# Side-chain swaps in a nanobody against a bacterial J domain protein

The target was a bacterial J domain-containing protein, possibly just one domain of the full chain. The site was a mostly helical surface with an adjoining loop, offering aromatic, aliphatic and charged side chains.

Target sequence: MQLERCFEILEIKPGADIEEIKAAYRDAVAVWHPDRFASNPRLKKKAEKKLKEINAAYETLLAHQGGTRNKGSTEGETQSNVEAVAELGTRLVLQACHFIVQKMKRL

The binder was a nanobody of 116 residues, with three binding loops called CDR1, CDR2 and CDR3. Its residues are numbered sequentially along the chain, without an antibody numbering scheme.

Starting nanobody: QVQLVESGGGLVRTGGSLRLSCAASGSTDDILYWKWYRQAPGLQREWIATILEDGIPGYASSVEGRFTGSRENEETVYLYLNNLEPEDTAVYYCEVFDIDDLKYYWGQGTQVTVSS

A model of the two together, with the target as the first chain:
């Protein structure tokens, strides 16, 4: 997802800092959490769809903040930086696997 | 990282009441919402309620009218269990979602046993 689109979805300006991005995400989830619409199946479906878009936007902006920090090291230690990014990526994959297993238990 | 501890469970007679607590510790500034679940022996986890920053929009139909959630502060939530029935016997868990690392955290659970 393009960064400019993510800022539009969260209703914040490009260049917002992490605190503003988190605050916007909290606001968006407060408005659109599907559990608010439990008694209205039609609105619940709309809220689920909207929250997926909000989550994707937030995840993209959060990853961009991490990627920007990694790009700050531009000297000849490229191999070292690649290994650090790979280790972080491995941790994220393992956490995603744990998340999926726990989600399946909740079903 | 967030650590959760559920407490307040115990043995109670049918018709009785309990208050469960869930206390969060560690890096708690980015907790967005809380959930209560329960799991009876041999069954899958059952969602009970979701606690948002501005309140609790609803409950599972099995407990509606009998259970009430509340949020004491940024690090503690409660679940009030009223008019308990033997079918409410389960381990009760809380769960949080942390928006800094996009992870769910949960505790060890607290046992509720309702005798007939």
């Amino acid at each position: 997802m393009q960064l400019e689109r993510c800022f539009e979805i969260l209703e914040i300006k490009p260049g917002a800092d992490i605190e503003e991005i988190k605050a916007a995400y909290r606001d968006a989830v407060a408005v659109w959490h599907p559990d608010r619409f439990a008694s209205n199946p039609r609105l619940k479906k709309k809220a689920e769809k909207k929250l997926k878009e909000i989550n994707a936007a937030y995840e993209t902006l959060l990853a961009h903040q991490g990627g920007t920090r990694n790009k700050g090291s531009t000297e000849g230690e490229t191999q070292s930086n690649v290994e650090a990014v790979a280790e972080l990526g491995t941790r994220l994959v393992l956490q995603a696997c744990h998340f999926i297993v726990q989600k399946m238990k909740r079903l | 990282q967030v650590q959760l501890v559920e407490s307040g469970g115990g043995l109670v007679r049918t018709g009785g009441s309990l208050r469960l607590s869930c206390a969060a510790s560690g890096s708690t500034d980015d907790i967005l919402y809380w959930k209560w679940y329960r799991q009876a022996p041999g069954l899958q986890r059952e969602w009970i309620a979701t606690i948002l920053e501005d309140g609790i929009p609803g409950y599972a139909s099995s407990v509606e009218g009998r259970f009430t959630g509340s949020r004491e502060n940024e690090e503690t939530v409660y679940l009030y269990l009223n008019n308990l029935e033997p079918e409410d016997t389960a381990v009760y868990y809380c769960e949080v979602f942390d928006i800094d690392d996009l992870k769910y955290y949960w505790g060890q659970g607290t046992q509720v046993t309702v005798s007939s």

All structures and outcomes here were computed from predictions of the interface, and none was measured.

In the starting model, CDR1 lay across the target's Lys22, Tyr25, Arg26, Val29 and His33. CDR2 covered the target's loop around His33, Asp35 and Arg36, while CDR3 reached over to its Tyr58, Glu59 and Leu62. Each mutant carried one swap in the nanobody and was compared with the running best, initially the starting design.

1. Tyr104Trp, in CDR3, ranked worse than the starting design. Both rings rested against the target's Phe99, but with tryptophan the nanobody moved, and its Thr50 stopped nestling against the target's Asp35. The larger ring gained no new partner and may have disturbed the fit elsewhere.

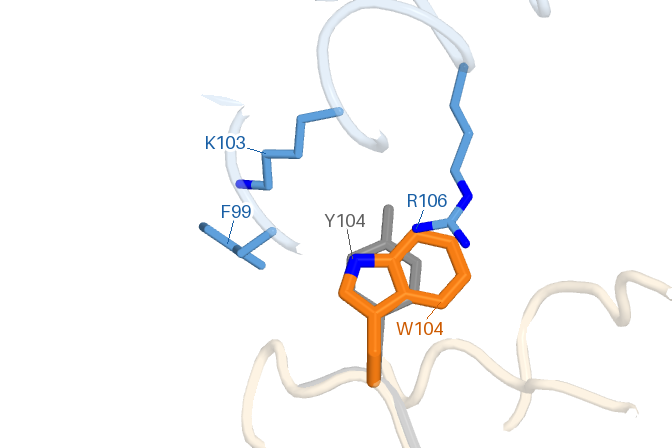
Tyr104Trp near the target's Phe99, Lys103 and Arg106, with the old side chain in gray, the new one in orange and target residues in blue. Each close-up shows one of several predicted models, with close polar atoms joined by dashes; the discussion ignores those that don't recur across predictions.

2. With Glu95Val, also in CDR3, the modelled interface improved. Neither glutamate nor valine had a consistent partner on the target, so direct contacts did not explain the gain. The nanobody settled differently, and valine, which suits β-strands, may have supported the base of the loop better. This mutant became the running best.

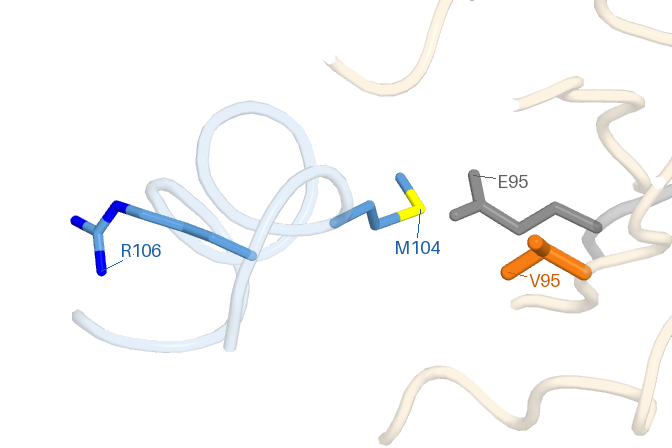
Glu95Val with the target's Met104 and Arg106.

3. Leu52Phe, in CDR2, scored above the running best. Leucine had touched the target's His33 and Arg36, and phenylalanine kept both while adding Asp35. The nanobody's Glu53 also came to lie against the target's Arg26, although its Pro57 lost touch with Asp35 and Arg36. A broad, flat ring probably covered this stretch of the target more fully. The swap was carried forward alongside Val95.

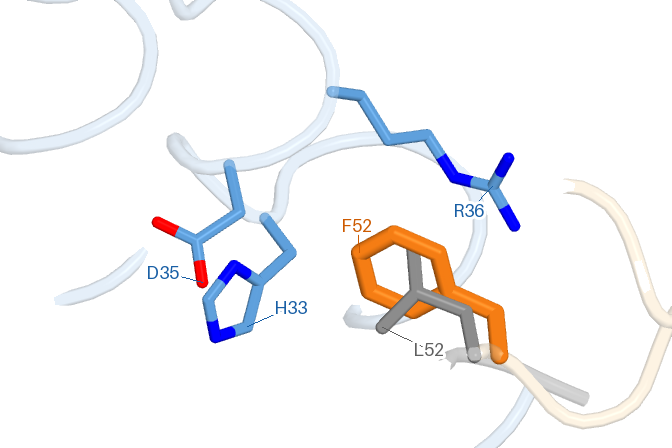
Leu52Phe with the target's His33, Asp35 and Arg36.

4. Leu102Pro, in CDR3, was predicted to destabilize the complex. Proline still met the target's Tyr58 and Leu62, as leucine had. However, the binder shifted, and the target's Arg26 lost both a backbone hydrogen bond with the nanobody's Ile31 and its close fit with Glu53. Proline restricts the backbone, so the cost may have come from reshaping the loop.

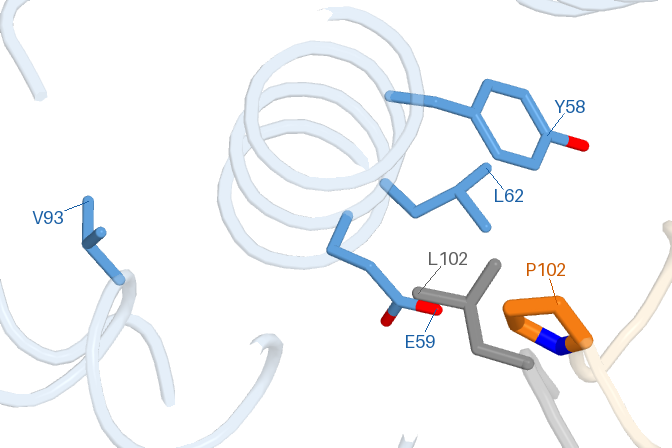
Leu102Pro with the target's Tyr58, Glu59, Leu62 and Val93.

5. The modelled interface deteriorated with Ile99Ser. This CDR3 isoleucine had fitted among the target's Lys22, Tyr25, Arg26 and Tyr58, whereas serine's side chain rested only on Tyr25. The backbone hydrogen bond to Tyr58 survived, but the nanobody moved and lost the one between its Asp29 and the target's Arg26. Serine was probably too small and polar for a space lined by aromatic rings and the long carbon stems of lysine and arginine.

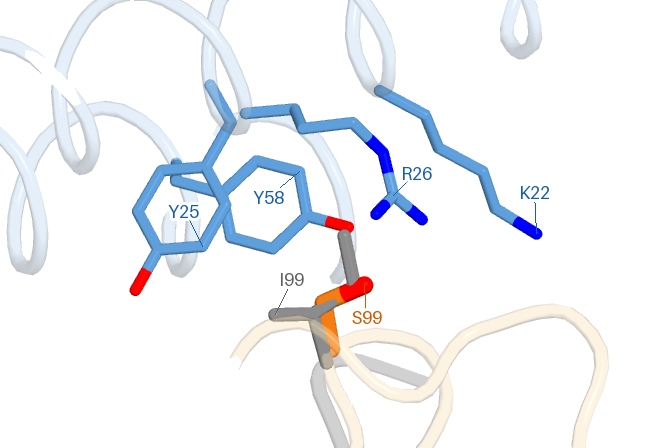
Ile99Ser with the target's Lys22, Tyr25, Arg26 and Tyr58.

6. Ile99Leu scored below the running best. Leucine kept the contacts with the target's Lys22, Tyr25 and Arg26 and the backbone hydrogen bond to Tyr58, but no longer fitted snugly against that tyrosine. As the binder repositioned, its Ile31 lost the backbone hydrogen bond to Arg26 and its Glu53 stopped pressing against the same arginine. Leucine and isoleucine are the same size and branch at different carbons, so the two swaps at this position suggested that shape mattered as well as hydrophobic bulk.

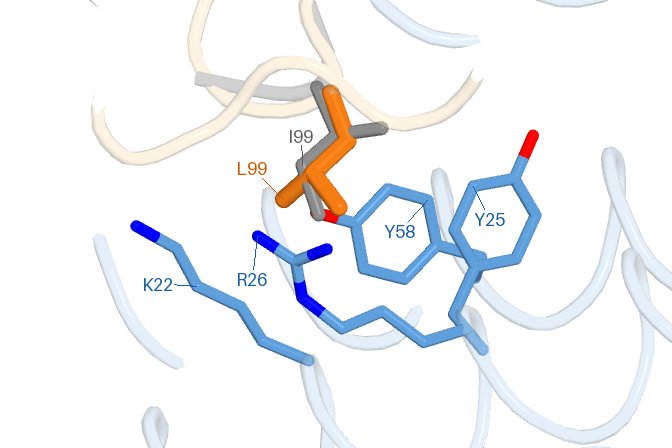
Ile99Leu with the target's Lys22, Tyr25, Arg26 and Tyr58, the old binder laid onto the new pose.

7. Gly58Lys, in CDR2, ranked worse. Glycine had only grazed the target's Asp35, while lysine lay against both Asp35 and Arg36, with the nanobody in an altered position. The extra contact brought no salt bridge. A positive charge beside Arg36, or simply a long side chain where there had been none, may have outweighed it.

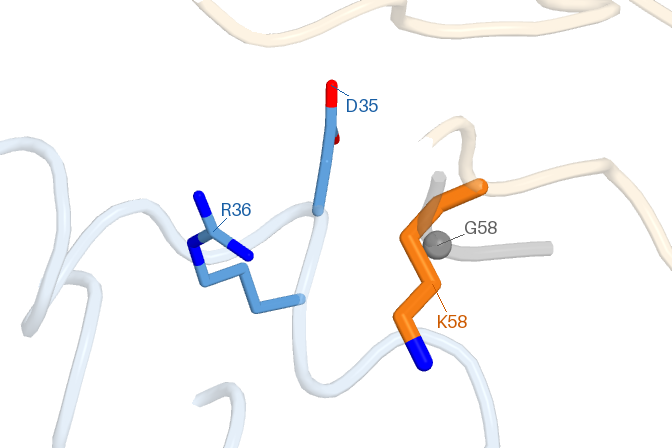
Gly58Lys with the target's Asp35 and Arg36.

8. Phe97Trp, in CDR3, was predicted to stabilize the complex. Phenylalanine had made only glancing contact with the target's Tyr25, and tryptophan formed a hydrogen bond to it. The indole ring has an NH donor that phenylalanine lacks, a likely reason for the gain. The nanobody's Glu53 lost its close fit against the target's Arg26, but the mutant still became the running best, carrying Glu95Val + Leu52Phe + Phe97Trp.

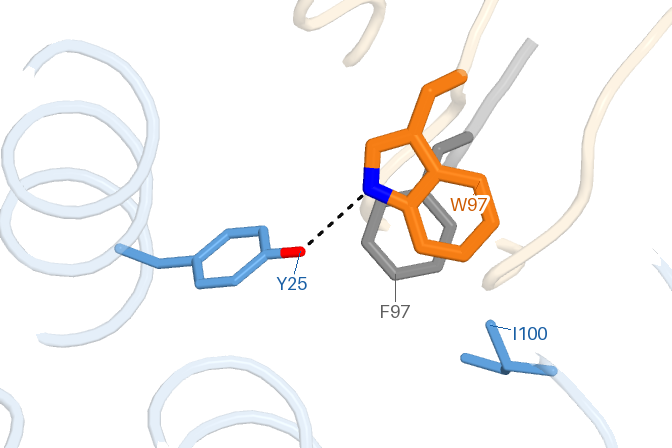
Phe97Trp with the target's Tyr25 and Ile100.

9. Leu32Lys, in CDR1, scored far below the running best. Leucine had sat against the target's Tyr25, Arg26 and Val29, and with lysine the complex could no longer be modelled reliably. That left no new contacts to interpret. Burying a positive charge in a largely nonpolar patch, next to an arginine, was a plausible cause.

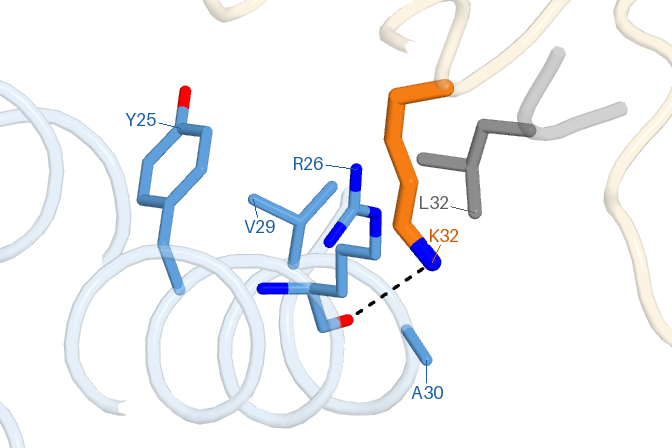
Leu32Lys with the target's Tyr25, Arg26, Val29 and Ala30.

10. Tyr104Val ranked far worse. In the running best this tyrosine had no lasting contact with the target, and valine merely brushed the target's Asn81 after the nanobody moved. The contacts did not account for so large a drop. Since tryptophan had also done worse here, tyrosine may have had the right size and shape to support CDR3 itself.

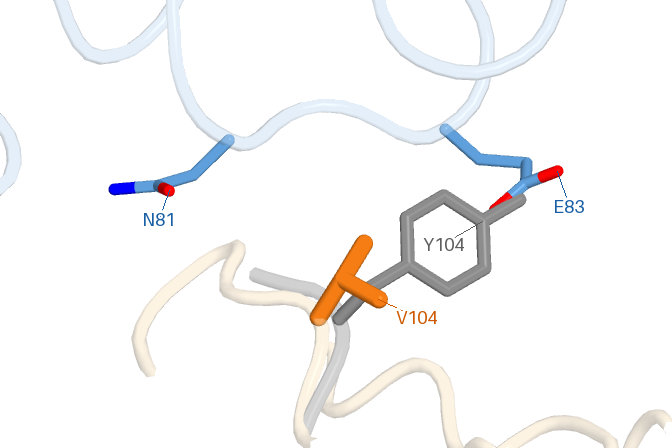
Tyr104Val with the target's Asn81 and Glu83, the old binder laid onto the new pose.

11. Tyr59Met, in CDR2, left the ranking about where it was. Tyrosine had skimmed the target's Asp35 and Ala38, and methionine kept only a faint touch on Ala38 as the binder adjusted. This position apparently contributed little at the rim of the interface, and Tyr59 was retained.

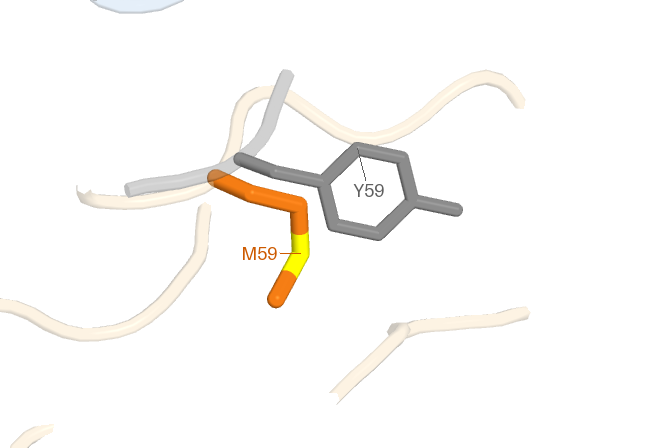
Tyr59Met, with no target residue close enough to be drawn.

12. Asp100Ser, in CDR3, scored about level with the running best. Aspartate had leaned on the target's Lys22 and formed a salt bridge with it. Serine did neither, and only grazed the target's Leu62 in a changed pose. Salt bridges exposed to water often contribute little, and the nanobody's Asp30 offered another possible partner for this lysine. The swap was not adopted.

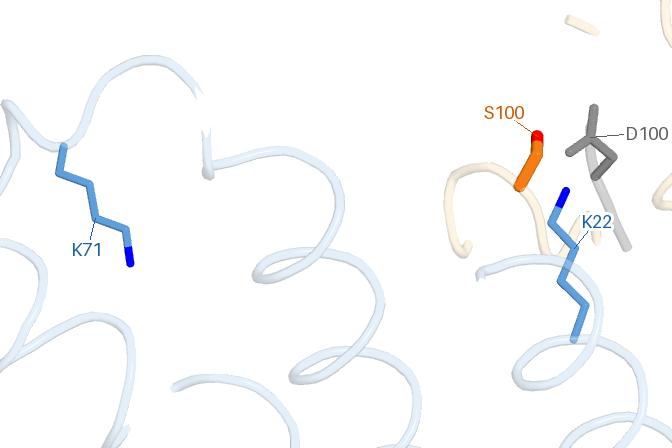
Asp100Ser with the target's Lys22 and Lys71.

13. Leu102Phe made little difference to the modelled interface. Leucine by now touched the target's Tyr58, Glu59 and Leu62. Phenylalanine kept Tyr58 and Glu59 but let go of Leu62 as the nanobody shifted. Together with the proline mutant, this suggested room for different hydrophobic side chains, provided the backbone was not constrained. Leucine stayed.

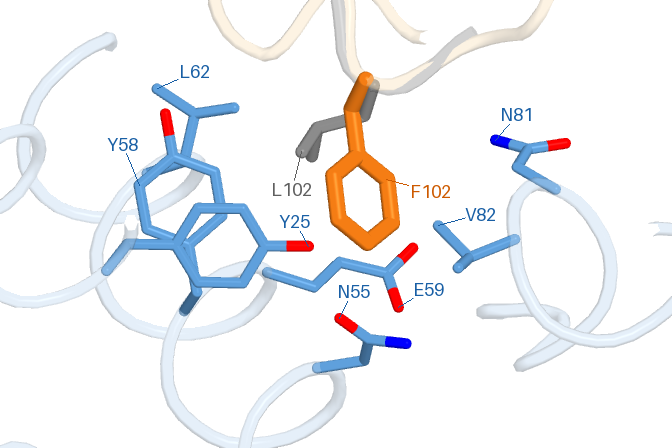
Leu102Phe with nearby target residues including Tyr25, Tyr58, Glu59 and Leu62, the old binder laid onto the new pose.

14. Phe52Met was predicted to destabilize the complex. The ring had spanned the target's His33, Asp35 and Arg36, whereas methionine lay against Val29, Ala30 and His33. In the rearranged complex, the nanobody's Pro57 regained contact with Arg36, but its Tyr33 lost a hydrogen bond to His33 and its Glu53 lost the salt bridge to Arg26. Phenylalanine had now outranked both leucine and methionine, which pointed to a preference for a rigid aromatic face here.

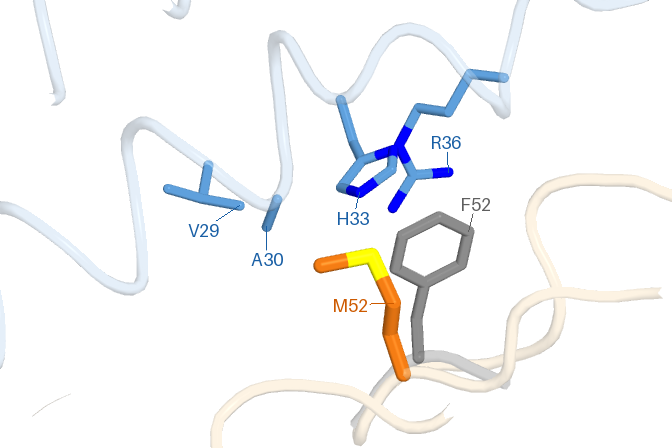
Phe52Met with the target's Val29, Ala30, His33 and Arg36, the old binder laid onto the new pose.

15. Asp30Asn, in CDR1, ranked about the same as the running best. Removing the charge ended a salt bridge with the target's Lys22, and after some movement of the binder, asparagine made only light contact with Lys22 and Arg26. This echoed Asp100Ser: either bridge to that lysine seemed dispensable by itself, although the two were never removed together. Asp30 was kept.

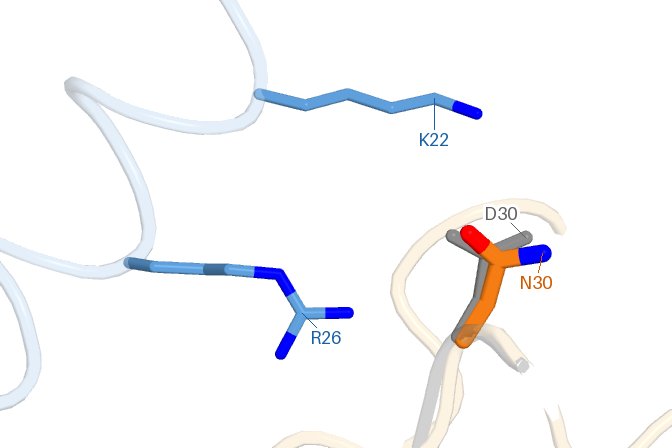
Asp30Asn with the target's Lys22 and Arg26, the old binder laid onto the new pose.

16. With Tyr33Thr, in CDR1, the modelled interface deteriorated. Tyrosine had rested on the target's Val29 and His33 and hydrogen-bonded to the histidine. Threonine scarcely reached either residue, and the nanobody changed position. It too has a hydroxyl, but probably on too short a side chain to replace the ring's coverage or its hydrogen bond.

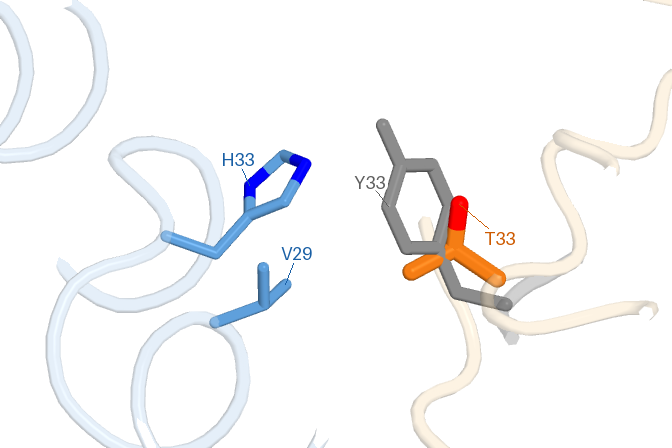
Tyr33Thr with the target's Val29 and His33.

17. Tyr33Lys scored far below the running best. In place of tyrosine's contacts with the target's Val29 and His33, the prediction offered no dependable binding arrangement at all. Lysine has the length that threonine lacked, but it is flexible and charged, which probably suited the nonpolar Val29 poorly. Both swaps were consistent with a need for the aromatic ring.

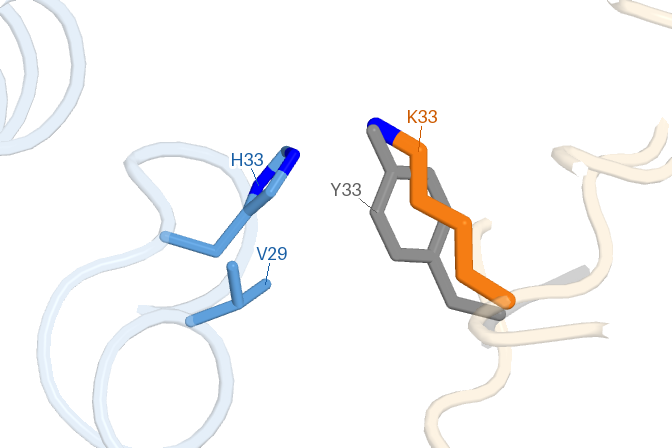
Tyr33Lys with the target's Val29 and His33.

The best design overall was mutant 8, carrying Leu52Phe + Glu95Val + Phe97Trp. It ranked far better than the starting nanobody, and its interface was predicted with confidence.

Final nanobody: QVQLVESGGGLVRTGGSLRLSCAASGSTDDILYWKWYRQAPGLQREWIATIFEDGIPGYASSVEGRFTGSRENEETVYLYLNNLEPEDTAVYYCVVWDIDDLKYYWGQGTQVTVSS

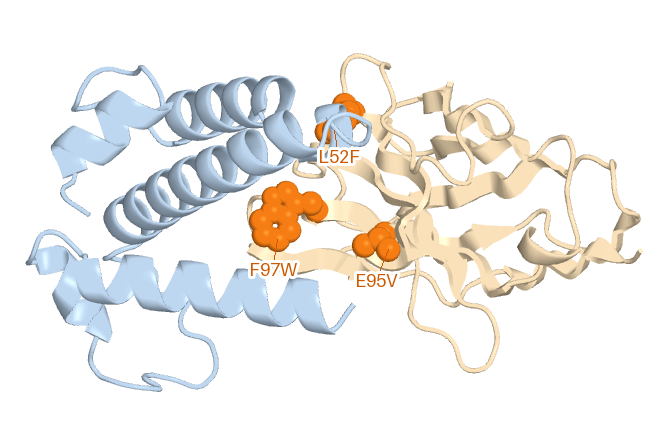
The whole final complex, with the target in pale blue, the binder in pale orange and the side chains that differ from the start as orange spheres.

For this target, the predictions favored closely fitted hydrophobic and aromatic side chains at the center of the interface. Binder Leu32 covered the target's Tyr25, Arg26 and Val29, and binder Ile99 filled the space among its Lys22, Tyr25, Arg26 and Tyr58. Three rings on the binder were preferred: Tyr33 against the target's Val29 and His33, Phe52 across its His33, Asp35 and Arg36, and Trp97 hydrogen-bonded to its Tyr25. Binder position 102, beside the target's Tyr58, accepted leucine or phenylalanine. Val95 and Tyr104 were also favored in the binder, despite having no consistent target partner.

Polar contacts surrounded this center in the final model. The binder's Glu53 and Asp54 paired with the target's Arg26 and Arg36, and its Lys35, Trp47 and Thr50 engaged the target's Asp35, though none of these binder positions was swapped. The binder's Asp30, Tyr59 and Asp100 each tolerated the one replacement tried.

The predictions weighed most heavily against lysine at binder positions 32 and 33 and valine at 104. They also disfavored lysine at 58, proline at 102, tryptophan at 104, and giving up the rings at 33 and 52. At position 99, even the change from isoleucine to leucine was predicted to weaken the complex.